Shaping a nanobody against LeuO

A phenylalanine on a loop is the most distinctive residue of this site on LeuO, an HTH-type transcriptional regulator from Enterobacteriaceae. Neighbouring helices and another loop complete the surface facing the binder, a 120-residue nanobody.

Target sequence: MAKLYELKKFDLNLLVVFECIYQHLSISQAARTLFITPSAVSQSLQRLRNQLNDPLFIRSGKGMSPTTLAVNLHRHLEKKPQPAGADD

Starting nanobody: DVQLVESGGGLVQPGGSLRLSCAASGFTSSILSMGWFRQAPGKEREFIGSISVSDGRTFYAVSEKGRFTISRDNSKNTLYLQMNSLRPEDTAVYYCAALDVRGWKWRTYWGQGTLVTVSS

In silico complex, binder last:
């Protein structure tokens, strides 16, 4: 059976966290928006960084900037709105 | 329309306990989390903790370590905040909130708040 191939390659919660960081460019604001802690956001980001082998966001003066990969990932997600918690 | 109504606030002495309730109506499958926030006079609204609707995982702000417990009655869509060992600095308006996520957009629904005063 190919049930394992029906699962998405990425944890959907990691992608929700990624997109929230992208929209706010701030770990603390993403945490506030998602009702979780900054530590939980940072841990989720680190997991995604490891899976994609890309920092996704880098420090840029007073804040954060997305990498080229993060920009492309964001654009891909905008075309396929599948929030975490989508059922069946 | 999600509507949130907090109750259970009031005056309590230092060291006392208080349980807040939040009744939710209009809940949809797009609501991922419910949480508690508070705002003391002259301060920014502060995250207390939250519970995931789907699996019951909880998250707590570091400052609330061990004193506050969040729980939810899934059958009634009621969120609770149990507060123990209350201190004067816990005086604030306490807000229930629900996080709605649709199409990678987040919207937070807020209750009207309930005042908790910790004072002799």
């Amino acid at each position: 059976m190919a049930k394992l191939y029906e699962l998405k390659k990425f944890d959907l919660n990691l992608l929700v966290v990624f997109e929230c960081i992208y929209q706010h460019l701030s770990i603390s604001q993403a945490a506030r928006t998602l009702f979780i802690t900054p530590s939980a956001v940072s841990q989720s980001l680190q997991r995604l960084r490891n899976q994609l082998n890309d920092p996704l966001f880098i420090r840029s003066g007073k804040g954060m900037s997305p990498t080229t990969l993060a920009v492309n990932l964001h654009r891909h997600l905008e075309k396929k709105p599948q929030p975490a918690g989508a059922d069946d | 329309d999600v509507q949130l109504v907090e109750s259970g606030g009031g005056l309590v002495q230092p060291g006392g306990s208080l349980r807040l309730s939040c009744a939710a109506s209009g809940f949809t499958s797009s609501i991922l989390s419910m949480g508690w926030f508070r705002q003391a006079p002259g301060k920014e609204r502060e995250f207390i903790g939250s519970i995931s609707v789907s699996d019951g995982r909880t998250f707590y702000a570091v400052s609330e370590k061990g004193r506050f417990t969040i729980s939810r009655d899934n059958s009634k869509n009621t969120l609770y905040l149990q507060m123990n060992s209350l201190r004067p600095e816990d005086t604030a308006v306490y807000y229930c909130a629900a996080l709605d996520v649709r199409g990678w957009k987040w919207r937070t629904y807020w209750g009207q708040g309930t005042l908790v005063t910790v004072s002799s």

All structures and outcomes here come from computed models assessed at the interface, not from measurements. Numbering is sequential along each chain.

Initially, the binder's Phe37, Phe47, Ser50, Ala97, Leu99 and Thr108 surround target Phe35, while Trp104 and Trp106 of CDR3 lie against the target's helices. Each step makes replacements in the reference, the best binder so far.

Step 1. Is p.Ala97Val, in CDR3, predicted to bind the target worse?

Result: Yes, worse. Ala97 rests against target Phe35, and with valine the model finds no reliable binding position. A branched side chain probably crowds the ring.

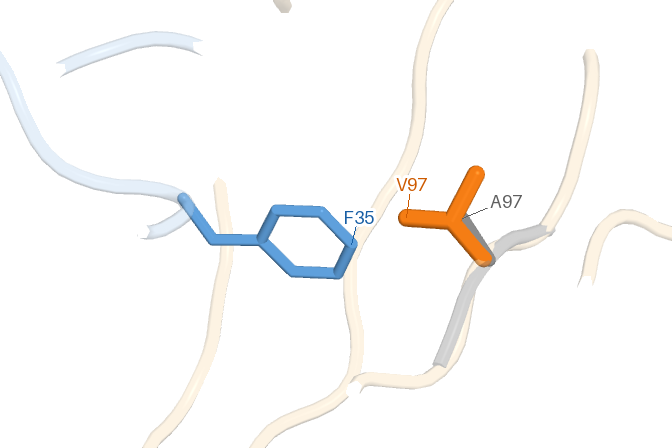
The p.Ala97Val replacement beside target Phe35, overlaid on the reference pose, with the old side chain gray, the new orange and the target blue. In every panel, a dashed line is a polar contact in that particular model; the text counts only contacts that most of the models share.

Step 2. Would p.Ser33Ala, in CDR1, be preferred over the reference for engaging the target?

Result: Yes, it is predicted to bind far better. Ser33 only grazes target Leu34 and Phe35, whereas alanine packs against Phe35. Shedding a hydroxyl plausibly suits this nonpolar patch. Binder Phe47 also gains target Arg32, while Trp104 loses target Val16. This variant becomes the reference.

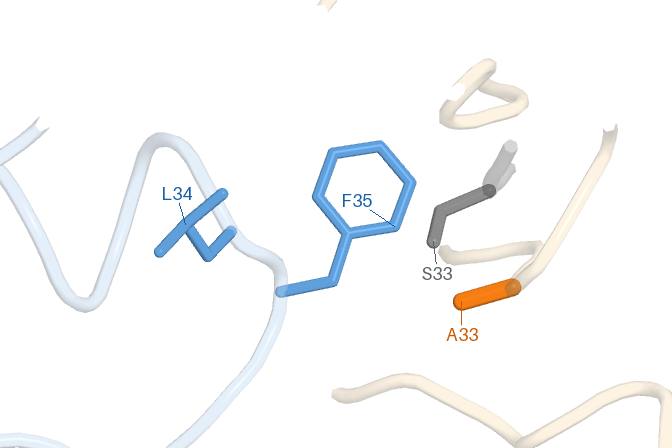
The p.Ser33Ala replacement with target Leu34 and Phe35.

Step 3. Up, down or flat: how do p.Gly103Asp and p.Arg107Pro, in CDR3, affect predicted binding?

Result: Sharply down. Gly103 brushes target Val16, Arg107 has no lasting contact, and the variant cannot be placed confidently. Losing glycine and adding proline both restrict the backbone, which may distort the loop.

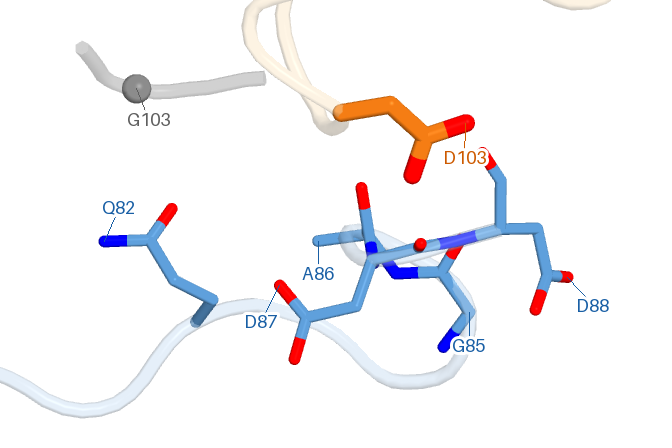
An overlay of p.Gly103Asp near target Gln82, Asp87 and Asp88.

Step 4. Are p.Leu32Phe and p.Gly35Glu in CDR1, with p.Arg102Tyr in CDR3, likely to harm binding?

Result: Yes, the predicted harm is large. Leu32 has no steady partner, Gly35 lies just within reach of target Phe35, and Arg102 skims target Gln82, Ala84 and Gly85. No dependable complex emerges. Glutamate could bury a charge beside the ring, but its effect is not isolated.

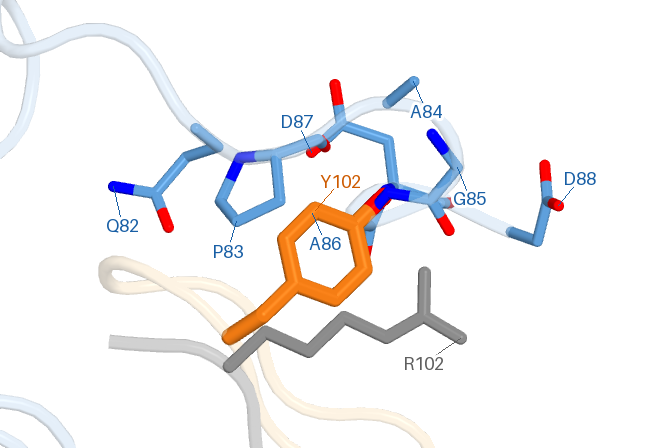
An overlay of p.Arg102Tyr beside target Gln82 through Asp88.

Step 5. What verdict describes the predicted consequence of p.Leu32Ala, p.Ser52Tyr and p.Arg107Gly, one in each CDR?

Result: Decline, and a steep one. None of the original residues holds the target steadily, so lost contacts do not explain why the variant lacks a convincing pose.

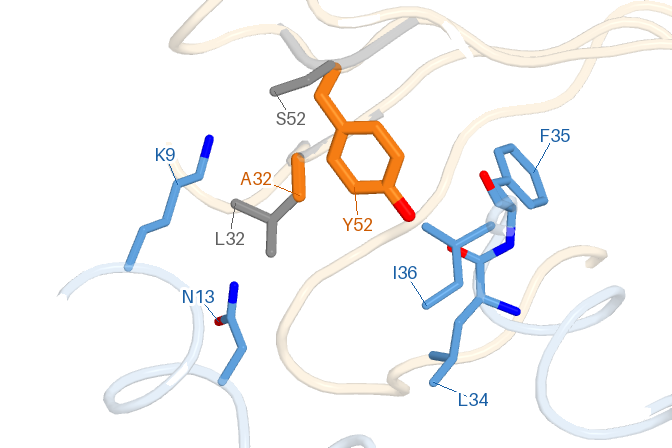
An overlay of p.Ser52Tyr and p.Leu32Ala near target Lys9, Asn13 and Phe35.

Step 6. How does a CDR3 carrying p.Val101Ser, p.Arg102Pro and p.Thr108Glu compare with the reference?

Result: Modelled binding is much weaker. Serine gives up Val101's hydrophobic contact with target Val16, proline only grazes target Gln82, and glutamate keeps Thr108's contact with target Phe35, perhaps an awkward place for charge. The binder shifts, and its Ala33, Phe47 and Phe59 lose target Phe35, Arg32 and Thr37, respectively.

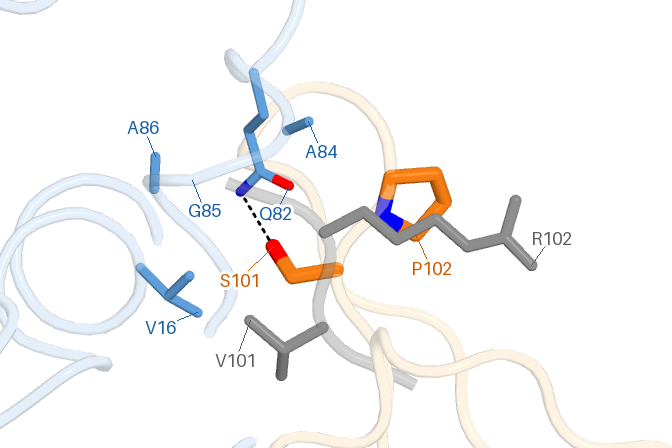
The p.Arg102Pro and p.Val101Ser replacements with target Val16 and Gln82.

Step 7. Is a variant with p.Leu32Tyr, p.Ser54Glu and p.Arg102Ser, spanning all three CDRs, expected to bind worse?

Result: Yes, worse. The binder adopts a different pose, where Tyr32, unlike leucine, leans on target Arg32. Position 54 stays unengaged, and Ser102 loses arginine's faint contacts. The new packing apparently cannot offset the rearrangement.

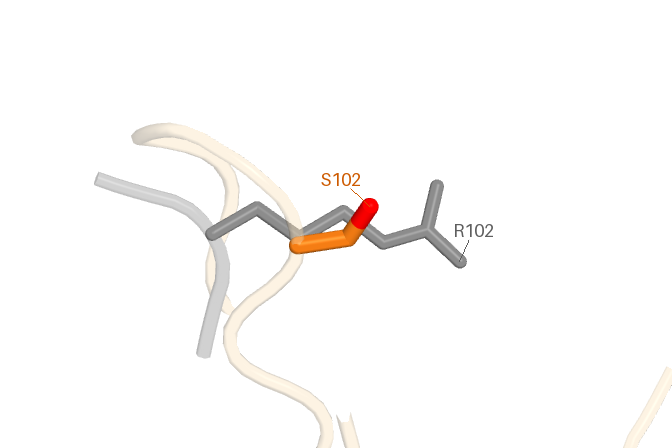
The p.Arg102Ser replacement, with the old binder laid onto the new pose.

Step 8. Would p.Ser54Met in CDR2 with p.Leu99Val in CDR3 be preferred over the reference?

Result: No, the reference is predicted to bind far better. Leu99 spans target Leu34 and Phe35, but the shorter valine reaches only Phe35. Met54, like serine, finds no partner. The pose shifts and trades other contacts, so lost reach is probably only part of the explanation.

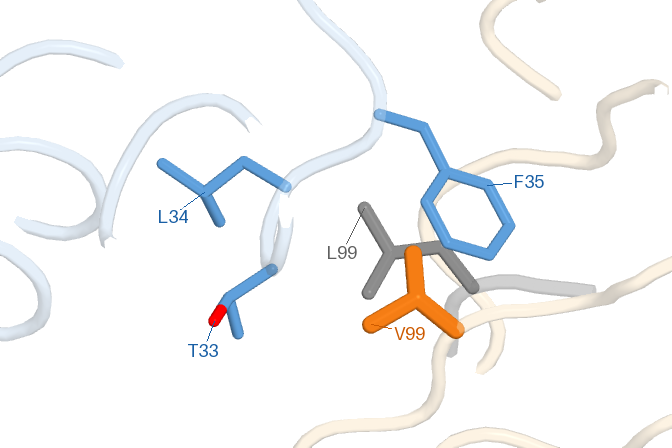
The p.Leu99Val replacement with target Thr33, Leu34 and Phe35.

Step 9. Up, down or flat: where does computed binding go with p.Ala33Tyr in CDR1 and p.Ala98Leu and p.Leu99Met in CDR3?

Result: Far down. Tyr33 merely brushes target Phe35, where alanine fits closely. Leu98 stays as marginal as Ala98, and Met99 retains target Leu34 and Phe35. The extra bulk seems to buy no packing, while contacts with target Arg32, Thr37 and Gln82 are lost elsewhere.

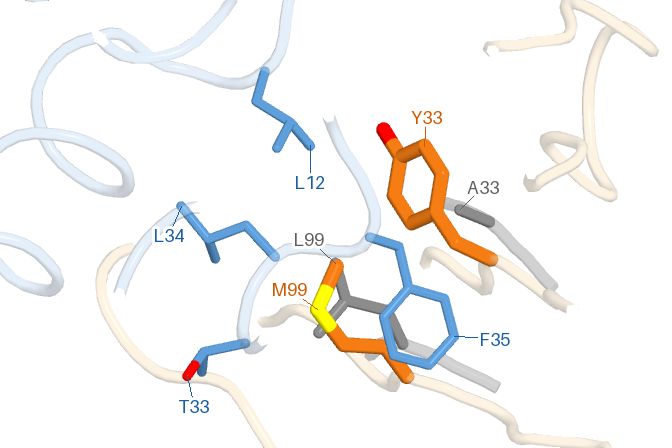
The p.Leu99Met and p.Ala33Tyr replacements with target Leu34 and Phe35.

Step 10. Are p.Arg57His in CDR2 and p.Val101Trp in CDR3 likely to be harmful?

Result: Yes, severely so in the prediction. Arg57 hardly reaches target Glu6, while Val101 sits against target Val16. The variant has no trustworthy placement, possibly because tryptophan is too large there.

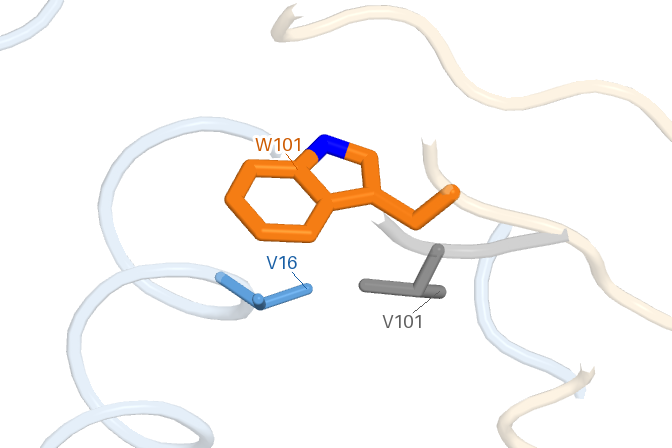
The p.Val101Trp replacement with target Val16.

Step 11. What is expected for binding from p.Arg57Phe in CDR2 with p.Ala97Thr in CDR3?

Result: Decline, by a wide margin. Arg57's contact with target Glu6 is slight, but Ala97 directly adjoins target Phe35. The modelled pose becomes uncertain. Threonine branches like valine and may cause similar crowding.

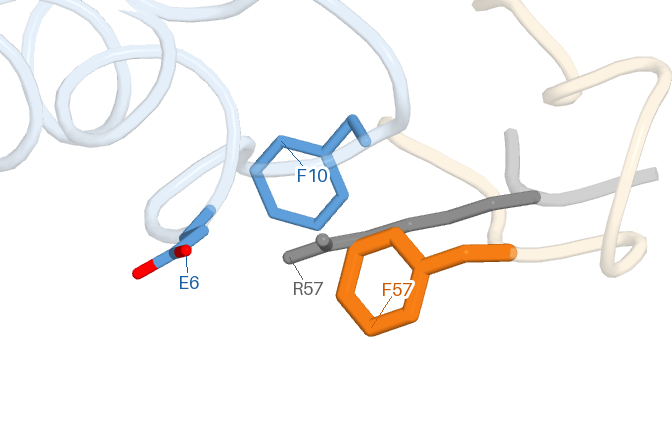
The p.Arg57Phe replacement with target Glu6 and Phe10.

Step 12. How does p.Ala97Tyr alone bind compared with the reference?

Result: It is predicted to bind much more weakly. A large ring replaces the methyl group touching target Phe35, and no reliable pose remains. Together with valine and threonine, this suggests little spare room at binder position 97.

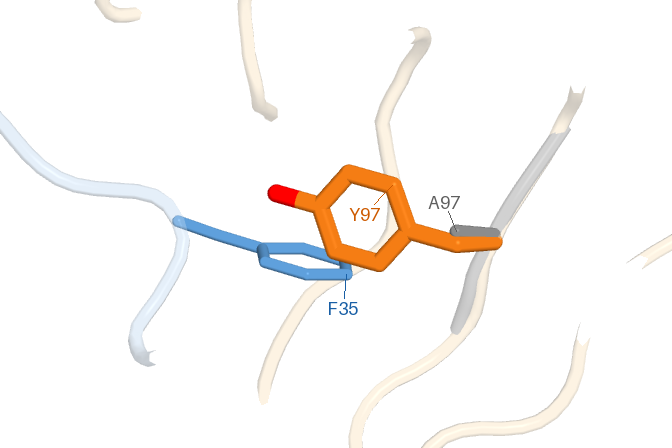
An overlay of p.Ala97Tyr beside target Phe35.

Step 13. Is p.Ser50Ile in CDR2, with p.Leu99Phe and p.Arg107Asn in CDR3, predicted to bind worse?

Result: Yes, far worse. Ser50 hydrogen-bonds to the backbone of target Phe35, which isoleucine's side chain cannot do. Phenylalanine may overfill Leu99's place against target Leu34 and Phe35, while Arg107 has no stable contact to lose. The model cannot settle on a complex.

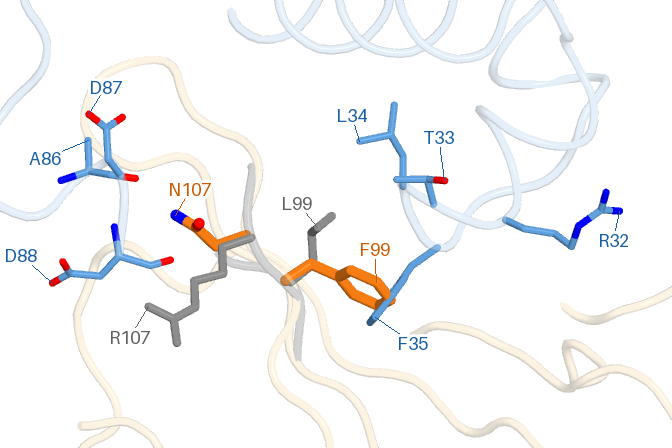
An overlay of p.Leu99Phe and p.Arg107Asn with target Leu34, Phe35 and Asp87.

Step 14. Would p.Gly35Phe, p.Asp55Leu and p.Gly103Glu, one per CDR, be preferred over the reference?

Result: No, predicted binding strongly favors the reference. The original residues lightly touch target Phe35, Lys9 and Val16, respectively, and the variant's position is unresolved. Either glycine may occupy a spot too tight for a large side chain.

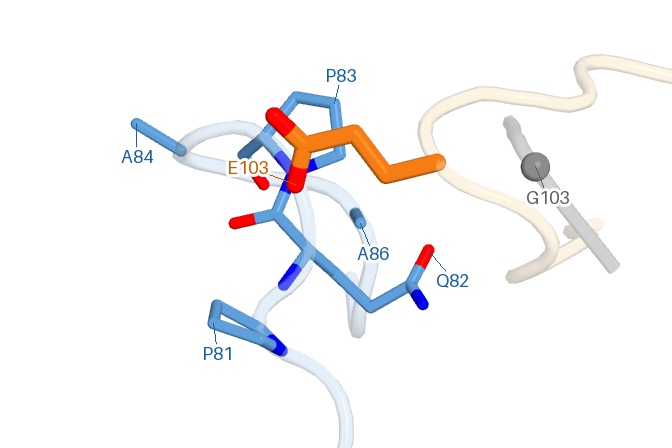
An overlay of p.Gly103Glu near target Pro81, Gln82 and Pro83.

Step 15. Up, down or flat: how do p.Val101Leu and p.Trp106Phe, in CDR3, affect modelled binding?

Result: Up. Leu101 keeps valine's contact with target Val16. Phe106 retains tryptophan's partners, target Glu19, Cys20, Gln23 and Thr33, and adds Val16 and Leu34. The smaller ring may settle better against the helices, though neither replacement is tested alone. As the pose shifts, binder Phe47 and Phe59 move onto target Ile36 and Ala40, Trp104 regains target Val16, and Ala33 loosens from target Phe35. Both replacements enter the reference.

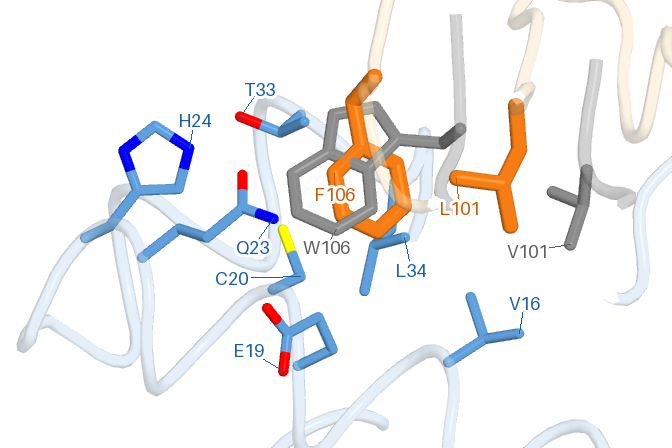
The p.Trp106Phe and p.Val101Leu replacements with target Val16, Glu19, Gln23 and Leu34.

Step 16. Are p.Leu32Tyr and p.Ala33Ser in CDR1, with p.Ser52Asn in CDR2, likely to harm binding?

Result: No, they are predicted to help. Where Leu32 only skims target Val16, tyrosine packs against it and hydrogen-bonds to target Asn13, whose amide can both donate and accept. Binder position 52, previously unengaged, also bonds to Asn13, as does binder Asp55, and Leu101 gains target Pro83. Restoring Ser33 may cost little because alanine's packing is already gone. Tyr32 also appears in the weaker step 7 variant, so context probably matters. All three replacements carry forward.

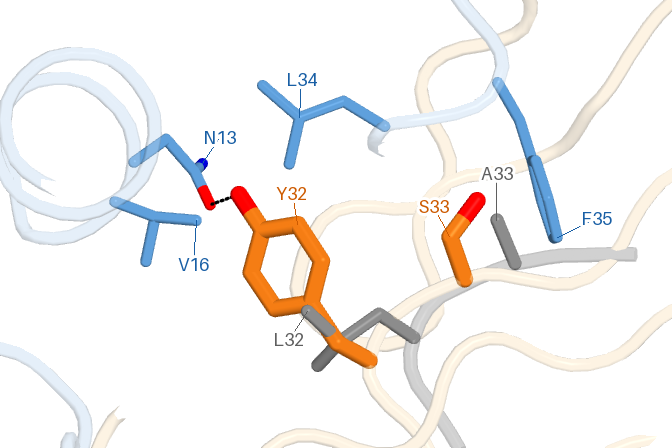
The p.Leu32Tyr and p.Ala33Ser replacements with target Asn13, Val16, Leu34 and Phe35.

Step 17. Which word sums up predicted binding after p.Ser33Thr in CDR1 and p.Leu101Val and p.Arg107Pro in CDR3?

Result: Decline, a large one. In a different pose, Thr33 firms up serine's faint contact with target Phe35 and bonds to the backbone of target Arg32, but Val101 loses leucine's hold on target Val16 and Pro83. Pro107, like arginine, makes no steady contact, yet may bend the loop.

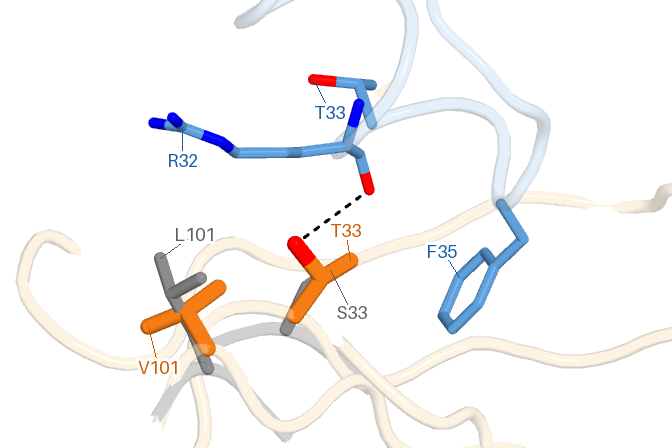
The p.Ser33Thr and p.Leu101Val replacements near target Arg32, Thr33 and Phe35, with the old binder laid onto the new pose.

Step 18. How does binding with p.Leu99Tyr and p.Phe106Arg, in CDR3, compare with the reference?

Result: It is computed to be far weaker. Leu99 covers target Thr33, Leu34 and Phe35, and Phe106 covers the adjoining helical surface. No credible pose survives, plausibly because extra bulk and charge disrupt largely nonpolar packing.

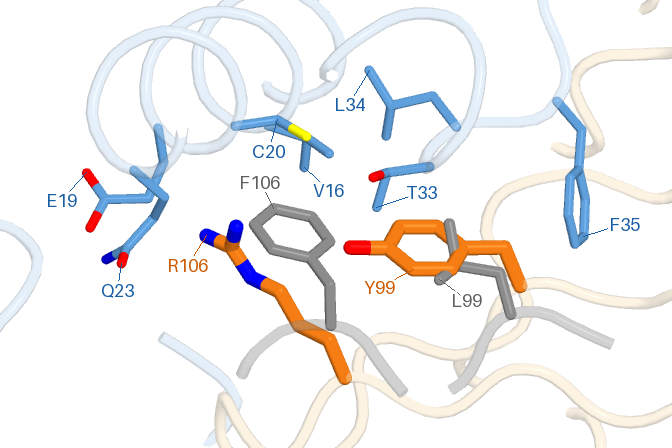
The p.Phe106Arg and p.Leu99Tyr replacements with target Val16, Glu19, Leu34 and Phe35.

The best design overall comes from step 16 and differs from the start by p.Leu32Tyr, p.Ser52Asn, p.Val101Leu and p.Trp106Phe. It is predicted to bind far better than the start, with a confidently modelled interface.

Final nanobody: DVQLVESGGGLVQPGGSLRLSCAASGFTSSIYSMGWFRQAPGKEREFIGSINVSDGRTFYAVSEKGRFTISRDNSKNTLYLQMNSLRPEDTAVYYCAALDLRGWKFRTYWGQGTLVTVSS

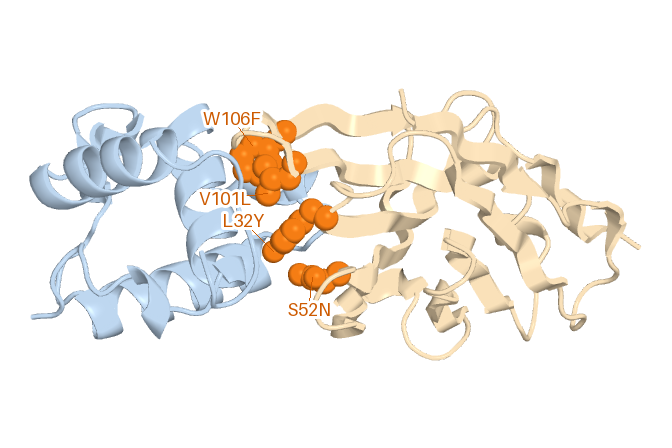
The final complex, with the target pale blue, the binder pale orange and side chains that differ from the start as orange spheres.

The predictions favor a close enclosure for target Phe35: aromatic binder residues at 37 and 47, alanine at 97, leucine at 99, threonine at 108, and serine at 50 to bond with the target backbone. Binder position 33 does best small, with alanine preferred when it can reach the ring. Along the helices, they favor hydrophobic binder residues Leu101, Trp104 and Phe106 around target Val16, and Phe59 against target Ile36 and Ala40. Target Asn13 suits hydrogen-bonding partners, here Tyr32, Asn52 and Asp55.

They argue most directly against enlarging binder Ala97. Less certainly, since these replacements come in combinations, they favor keeping binder Gly35, Gly103 and Leu99, and avoiding proline in CDR3 or charge at the packing positions 106 and 108.